User: The target is a DUF2793 domain-containing protein from Alphaproteobacteria.

Target sequence: MPERIMPGLGLRAFYDSGQRDWGTSLSEDLRRLSALVQGRATSRTAALPVTGTAGQIAIVPATAGANANALALWDQSPAGVAAWVYLTPEEGWQVWIGDEARHVRFTGGAWVEVPRPGVVLIRTLTATSHTLETVDLGSILETTGSSAVTVTIPPEATVPFEIGTLVNVTQVGAGIATVAAATGVTLNGVTGGSVALDGQWSGAALVKRGADAWVVQGALAGAVT

Starting minibinder: SNRDEELNQIQKEIFAIIQEALQMLQNFDSDDKEELKAMLREVIQLLQQIIQKIRQYNEVAGFESEENKYLIKRSQETIQQTRRKIASQ

This is the structural model for those sequences.
């Protein structure tokens, strides 16, 4: 089990304030527990209906003006009034999203897709330049534009990928995709090396083999230079 | 008083139990269904302990508030939800 983190002063302040106050805090924690046990939400992109159904959970869209990213639970108060109750998500919360058929986890202030065995994430690149990010791990980057695009492998000092990191690139659009190592990074043994993919619908795998050392393999237009 | 101190201690114990259950759920990171079921069974046991501690609180206090009745019922509902989750795996 990970290290338990107990709220300090907040719990003590509640204990000191009397019996009714502690019951309210426990009810809030039971709502969190119930929501996390259910572990599923209908959507994270649809606007919440004005009236939910009993036990419904949804994620407020990230684009909402209020309560963005909150886990919303349709719940009844002790007085019997049903309403959306908004729970602020915490790091590591994980929820199944019904209209996407996938899990998301709250990481770094956002709900992020959780990779599934046998199902890779597809990330669409429309810009002409992209530097690998940690969110690209285990994905296929699809370059879809008509202009040339460069996918850059950053130095370890900038993005500390684990050895064994795998990212795939597929050129979907007409624009030639080129994989390039940043200064100080080797690609197939070539410092600062680059190589174009072999045309539309060609793909290549990028694998980190060591500190600032990567290999590219796939349908390449030639050798890394 | 000694009674107030005992009630405060029971409250602290209840919050410690609920925080443990929340931490287990927040930190669970496995695709293994048997690991999920085992974790959820532990959550049920923690909820059962919470119910027992609330009843102990009522005995020491000498009465059961409407709020404490509600909290026991809510805890029982959460146990049933957890059992349904286990059964659906």
């Amino acid at each position: 089990m990970p290290e338990r983190i107990m709220p300090g002063l907040g719990l003590r302040a509640f204990y000191d304030s009397g019996q009714r106050d502690w019951g309210t805090s426990l009810s809030e924690d039971l709502r969190r527990l119930s929501a996390l046990v259910q572990g599923r939400a209908t959507s994270r992109t649809a606007a919440l209906p004005v009236t939910g159904t009993a036990g419904q959970i949804a994620i407020v869209p990230a684009t909402a003006g209020a309560n963005a990213n909150a886990l919303a639970l349709w719940d009844q108060s002790p007085a019997g009034v049903a309403a959306w109750v908004y729970l602020t998500p915490e790091e590591g919360w994980q929820v199944w999203i019904g209209d996407e058929a996938r899990h998301v986890r709250f990481t770094g202030g956002a709900w992020v897709e959780v990779p599934r065995p046998g199902v890779v994430l597809i990330r669409t690149l429309t810009a002409t330049s992209h530097t690998l990010e940690t969110v690209d791990l285990g994905s296929i980057l699809e370059t879809t534009g008509s202009s040339a695009v460069t996918v850059t492998i950053p130095p370890e000092a900038t993005v500390p990928f684990e050895i064994g990191t795998l990212v795939n690139v597929t050129q979907v659009g007409a624009g030639i995709a080129t994989v390039a190592a940043a200064t100080g990074v080797t690609l197939n043994g070539v410092t600062g090396g680059s190589v174009a993919l072999d045309g539309q619908w060609s793909g290549a795998a990028l694998v980190k083999r060591g500190a600032d050392a990567w290999v590219v393999q796939g349908a390449l237009a030639g050798a890394v230079t | 008083s000694n009674r107030d101190e005992e009630l405060n201690q029971i409250q602290k114990e209840i919050f410690a139990i609920i925080q443990e259950a929340l931490q287990m759920l927040q930190n669970f990171d496995s695709d293994d269904k048997e690991e999920l079921k085992a974790m959820l069974r532990e959550v049920i046991q923690l909820l059962q302990q919470i119910i027992q501690k609330i009843r102990q609180y009522n005995e020491v206090a000498g009465f059961e508030s409407e709020e404490n009745k509600y909290l026991i019922k809510r805890s029982q509902e959460t146990i049933q939800q957890t059992r349904r989750k286990i059964a659906s795996q």

All structures and binding effects discussed here are computed, not measured.

Is A16→V predicted to improve on the starting binder?

Reply: No, it is predicted to be on par, so the start remains the current lead. Neither alanine nor valine at this helix 1 position makes steady contact with the target, which probably explains the indifference.

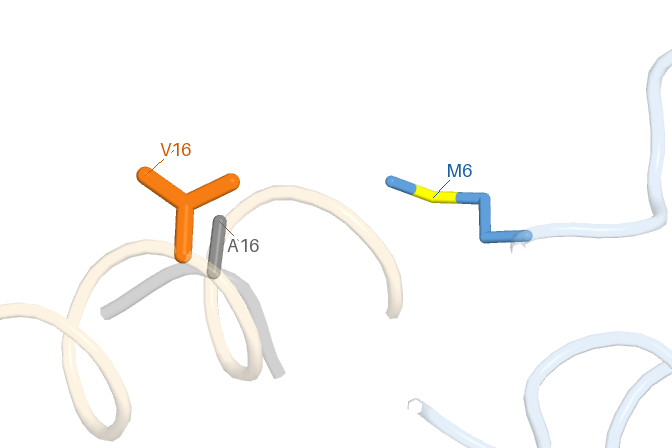
A16→V near target M6, with the old side chain gray, the new one orange and the target blue. Each close-up shows one of several predicted models, with close polar atoms joined by dashes; the text follows the consensus of the predictions, so the two can differ.

User: Give a verdict on K12→M with F15→V: tighter, looser or the same?

Reply: Far looser, by prediction. In the current lead's helix 1, F15 rests against target L11, Y15, W22, S25 and L26, while K12 makes a backbone hydrogen bond with target Y15. The variant has no reliable bound structure. Losing the broad aromatic ring is a plausible cause, though the swaps are not separated.

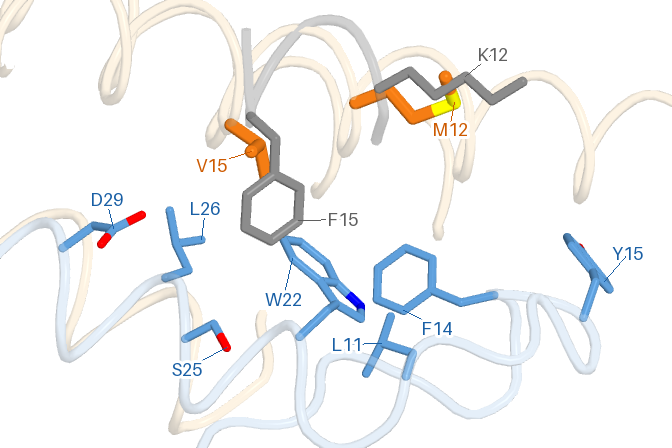
F15→V and K12→M, with target L11, Y15, W22, S25 and L26.

User: Assess whether I54→L damages binding.

Reply: It doesn't; predicted binding improves, and this becomes the current lead. On helix 2, isoleucine only grazes target L26, whereas leucine lightly reaches both W22 and L26. Moving the branch farther from the backbone may suit this hydrophobic patch.

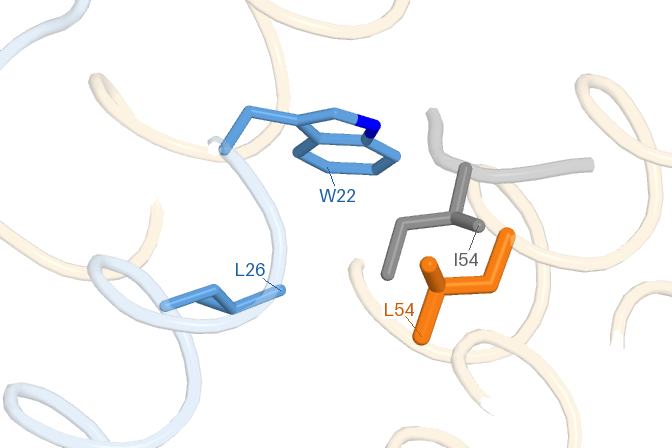
I54→L beside target W22 and L26.

User: How does L54→V compare with the current lead in affinity?

Reply: Its predicted affinity falls far short, so L54 stays. Leucine brushes target W22 and L26, but the valine variant cannot be placed with confidence. Valine is shorter and, like isoleucine, branches next to the backbone, so reach and helix stability may both matter. Such light contacts alone hardly explain so large a loss.

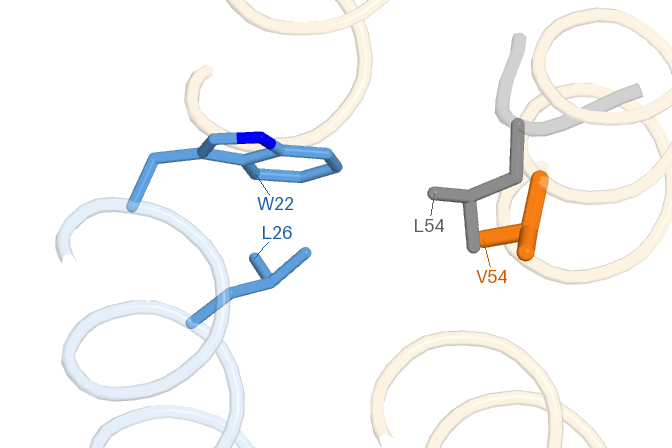
L54→V beside target W22 and L26.

User: Does L71→K weaken or strengthen the association?

Reply: It greatly weakens the modelled association and is dropped. L71, on helix 3, lies against target L26 and S27, and with lysine no dependable complex emerges. A long, charged side chain is probably hard to accommodate so close to the target helix.

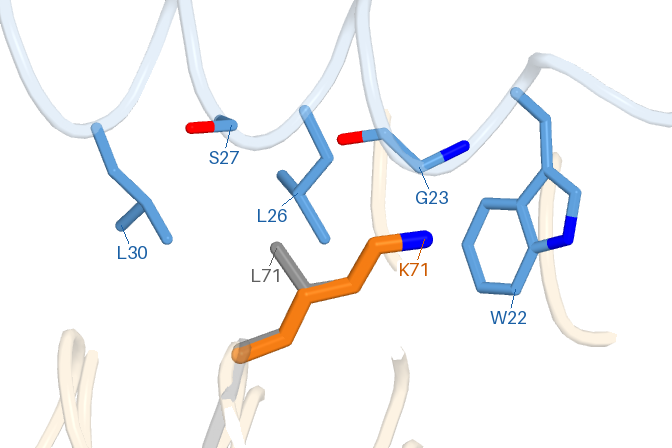
L71→K overlaid on the earlier pose, with target G23, L26, S27 and L30.

User: Does E66→K with L71→N tend to improve or spoil binding?

Reply: It tends to improve predicted binding, and both helix 3 swaps enter the current lead. Where leucine simply leans on target L26 and S27, asparagine hydrogen-bonds to the target's G23 and S27 backbone and S27 side chain, while touching L26 and L30. Binder L54, Y57 and N68 also gain contacts around target W22 and L26. Position 66 goes from no steady contact to grazing target P78. The compact amide looks the likelier contributor, but the pairing leaves that unproven.

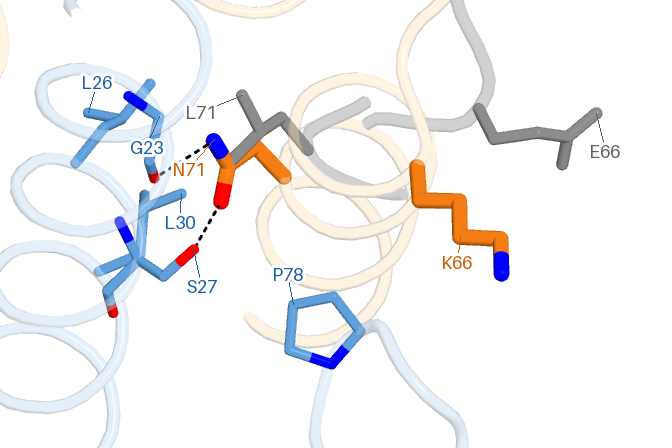
L71→N and E66→K, with target G23, L26, S27, L30 and P78.

User: Is S1→N with N71→W an improvement over the current lead?

Reply: No, it is a large predicted step backward, with no trustworthy bound arrangement. S1, at the binder's tip, has no steady target contact to lose. Tryptophan probably crowds the site and cannot reproduce asparagine's hydrogen bonds to target G23 and S27, although its effect is not isolated.

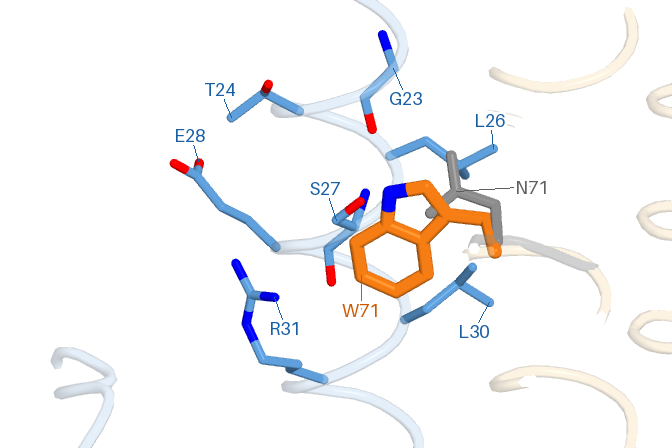
N71→W overlaid on the earlier pose, with target G23, L26, S27 and L30.

User: Tighter, looser or the same for V43→D with R74→Y?

Reply: About the same in the prediction, so neither is kept. On helix 2, valine's packing against target L33 gives way to aspartate's faint contact with L33 and V37. On helix 3, tyrosine loses arginine's salt bridge to target D75 but keeps L30 and adds packing against R31 and S34. Gains and losses may cancel.

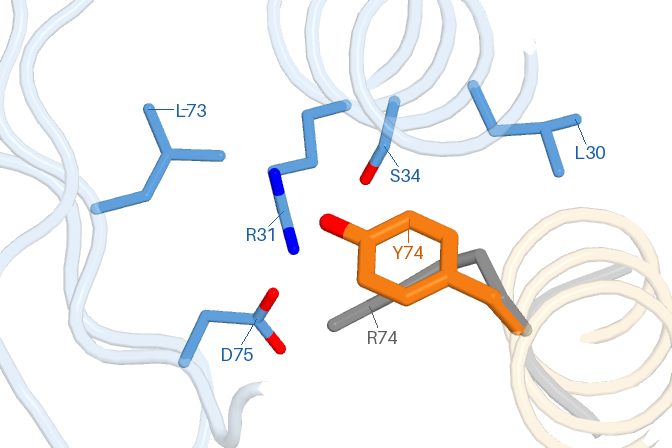
R74→Y among target L30, R31, S34 and D75.

User: Assess whether Q11→A with T82→S damages binding.

Reply: It doesn't; computed binding improves, and both join the current lead. Position 11 on helix 1 still sits against target W22, and position 82 on helix 3 still skims target V37. Elsewhere, binder I18 gains target L30 and binder T78 gains target V37, while binder V43 eases off target L33. Smaller side chains may let the helices settle differently, but neither swap can be credited alone.

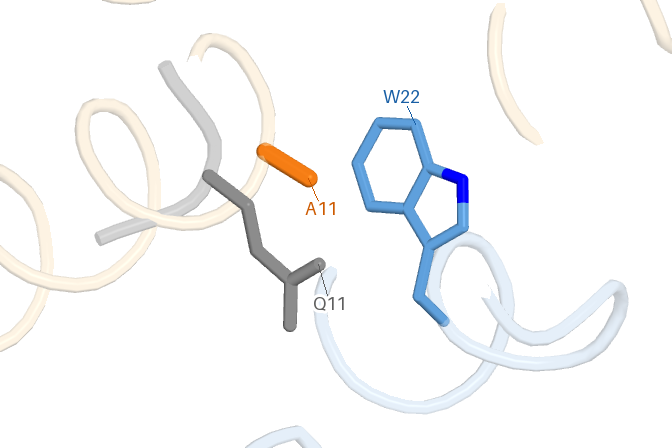
Q11→A beside target W22.

User: How does E67→G with R74→K compare in affinity?

Reply: It is predicted to fall far short of the current lead. On helix 3, E67 touches target G23, while R74 meets target L30, hydrogen-bonds to S34 and forms a salt bridge with D75. The variant has no convincing placement. Glycine may loosen the helix, and lysine keeps the charge but lacks arginine's spread of hydrogen-bond donors.

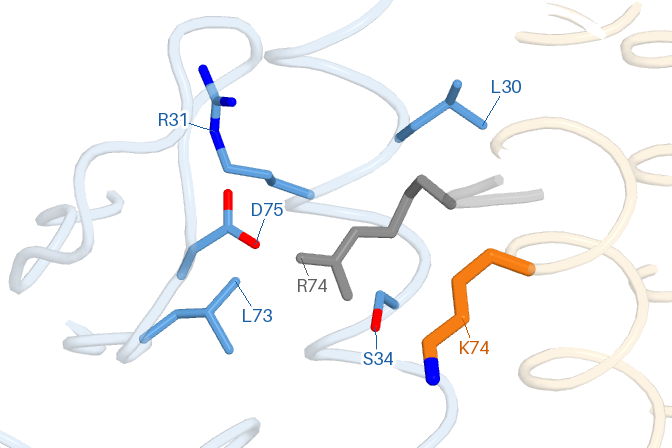
R74→K overlaid on the earlier pose, with target L30, S34 and D75.

User: Does V43→F with Y70→G weaken or strengthen the association?

Reply: It sharply weakens the predicted association. Phenylalanine presses against target L33 and V37, which valine only brushes. On helix 3, however, glycine gives up tyrosine's packing with target S27, D75 and P78 and its hydrogen bonds to R31 and D75. Binder L47 and T78 also lose target L33. These losses seem to outweigh the added packing, and neither swap is kept.

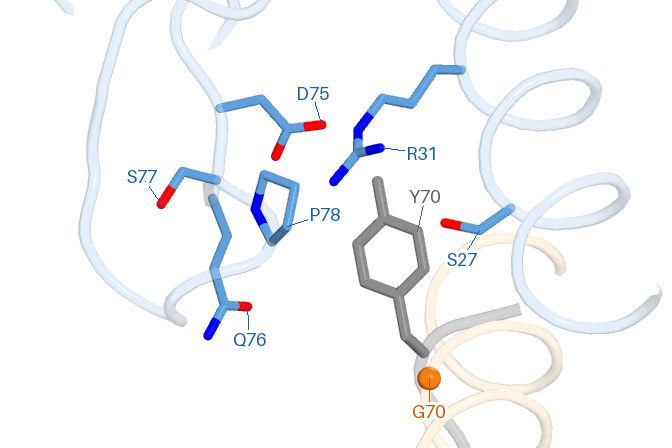
Y70→G with target S27, R31, D75 and P78.

User: Does I18→W with Y57→E tend to improve or spoil binding?

Reply: It is expected to spoil it badly, leaving no credible bound model. In the current lead, I18 on helix 1 nestles among target L26, D29, L30 and L33, and Y57 on helix 2 both touches and hydrogen-bonds to target W22. Tryptophan may overfill the first site, while glutamate removes the ring from the second. Either could be responsible.

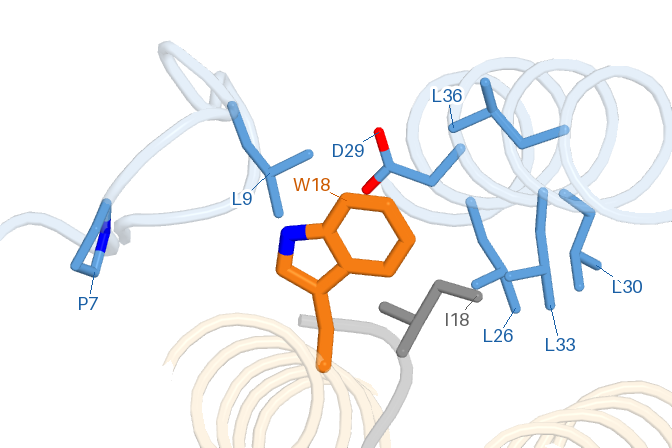
I18→W overlaid on the earlier pose, with target L26, D29, L30 and L33.

User: Is the binder swap D29→E an improvement?

Reply: No, it is modelled as on par and is not carried forward. This loop aspartate only just reaches target R105, and glutamate makes no lasting contact, suggesting that the charge pairing contributes little in the current lead.

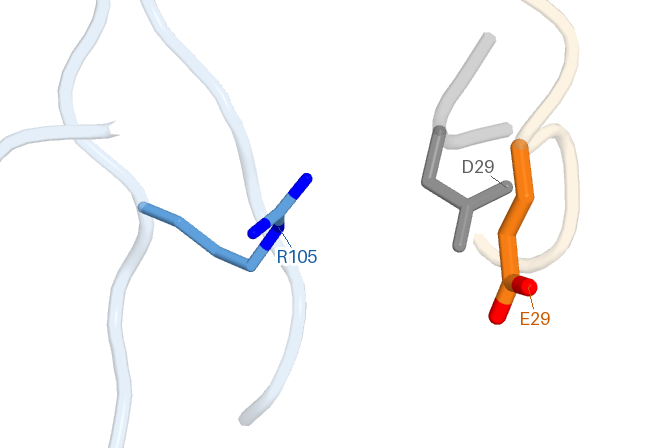
Binder D29→E near target R105.

User: What is the verdict on K66→H with Q81→E: tighter, looser or the same?

Reply: The same, roughly, by prediction, so the current lead stands. Both positions are on helix 3. Histidine grazes target P78 as lysine does. Glutamate retains glutamine's hydrogen bond to target S34 and contact with Q38, adding a hydrogen bond to the latter. The cost of taking a charge out of water may offset that bond.

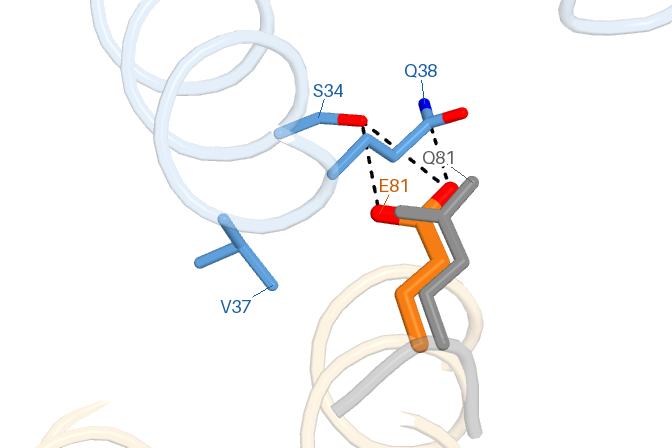
Q81→E with target S34, V37 and Q38.

User: Assess whether S82→N damages binding.

Reply: It does; predicted binding suffers, so S82 stays. Asparagine makes fuller contact with target V37 than serine does, yet a larger polar group against a hydrophobic side chain may be a poor trade. More contact need not help.

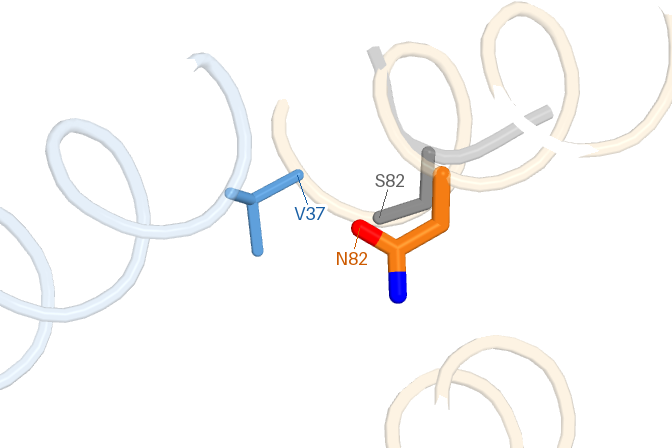
S82→N beside target V37.

User: How does N8→R with Y57→R compare with the current lead?

Reply: Its computed affinity falls far short, and its position on the target is uncertain. N8 on helix 1 has no steady target contact, whereas Y57 supplies packing and a hydrogen bond to target W22. Both trials replacing this tyrosine fare badly, which suggests that it matters, though each includes another swap.

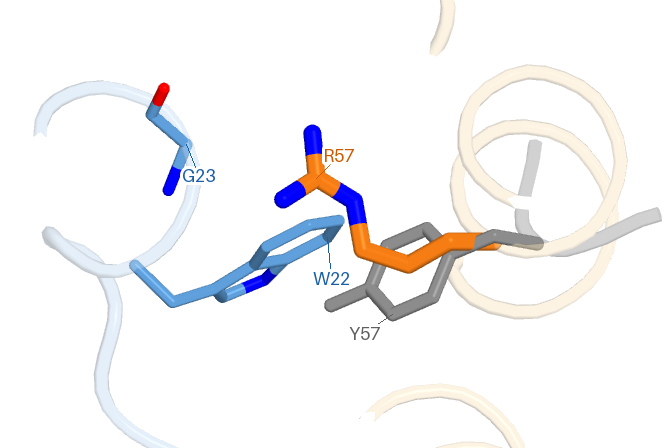
Y57→R overlaid on the earlier pose, with target W22 and G23.

User: Does F15→H with Q26→Y weaken or strengthen the association?

Reply: It is predicted to do neither, so both helix 1 swaps are left out. Histidine contacts target F14 in place of phenylalanine's partners W22, S25 and L26. Tyrosine preserves glutamine's hydrogen bond to target E90 and adds packing against E90 and W93. Both swaps may be tolerated, or one may compensate for the other.

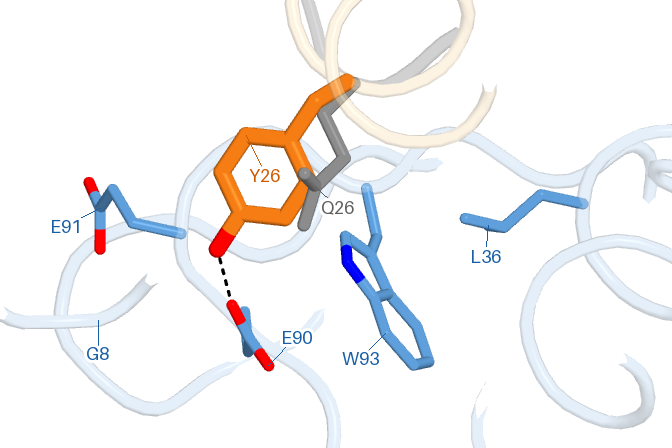
Q26→Y with target L36, E90 and W93.

User: Does E67→G with S82→T tend to improve or spoil binding?

Reply: It tends to spoil predicted binding, and the current lead holds. Glycine loses glutamate's contact with target G23, and binder N71 loses a hydrogen bond to the backbone of target S27. Threonine meets target V37 more fully than serine, while binder T78 loses it. Both helix flexibility and extra bulk could contribute. The drop is smaller than when E67→G accompanies R74→K, hinting that lysine carries its own cost there.

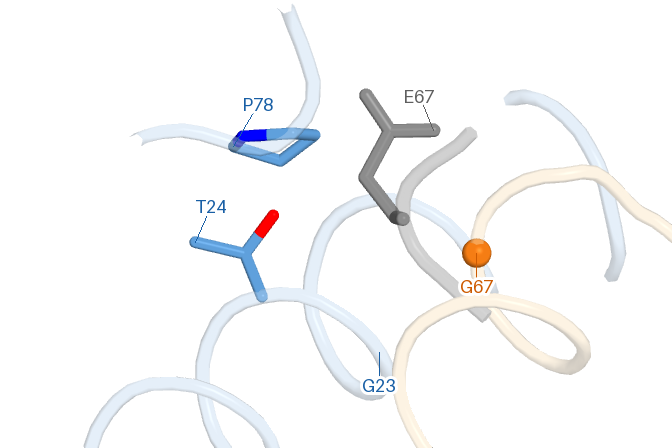
E67→G with target G23, T24 and P78.

User: Which design is best overall, and what does this target want from a binder?

Reply: The best carries Q11→A, I54→L, E66→K, L71→N and T82→S, and is predicted to bind far better than the start.

Its sequence: SNRDEELNQIAKEIFAIIQEALQMLQNFDSDDKEELKAMLREVIQLLQQIIQKLRQYNEVAGFESKENKYNIKRSQETIQQSRRKIASQ

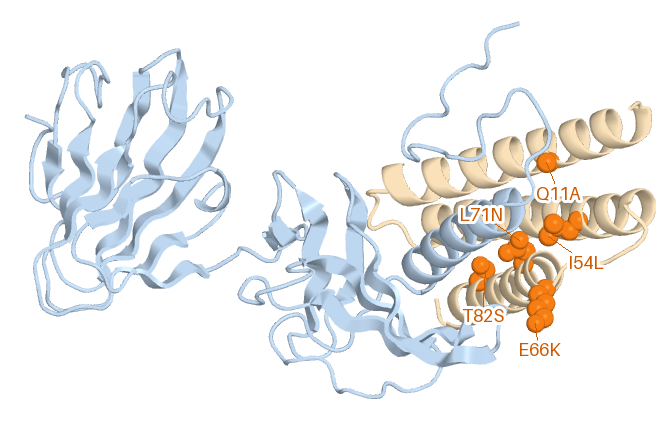
The final complex, with the target pale blue, the binder pale orange and side chains that differ from the start as orange spheres.

The predictions favor a hydrophobic face, formed by binder I14, F15, I18, A21, L22, L25 and L47, along the target helix running from W22 to V37. Around target W22 and L26, they prefer leucine at binder position 54 over isoleucine or valine, and appear to favor tyrosine at 57 and a ring at 15.

On helix 3, they favor well-placed polar groups: compact N71 for target G23 and S27, Y70 for target R31 and D75, and arginine or possibly tyrosine at 74 for target L30 and S34. Binder Q81 and K85 extend the hydrogen bonding toward target Q38. Small residues at binder positions 11 and 82 do well together.

The predictions argue against valine at 54, lysine at 71 and asparagine at 82. With less certainty, because the swaps come in pairs, they also discourage valine at 15, tryptophan at 18 or 71, charged residues at 57, lysine at 74 and glycine at 67 or 70.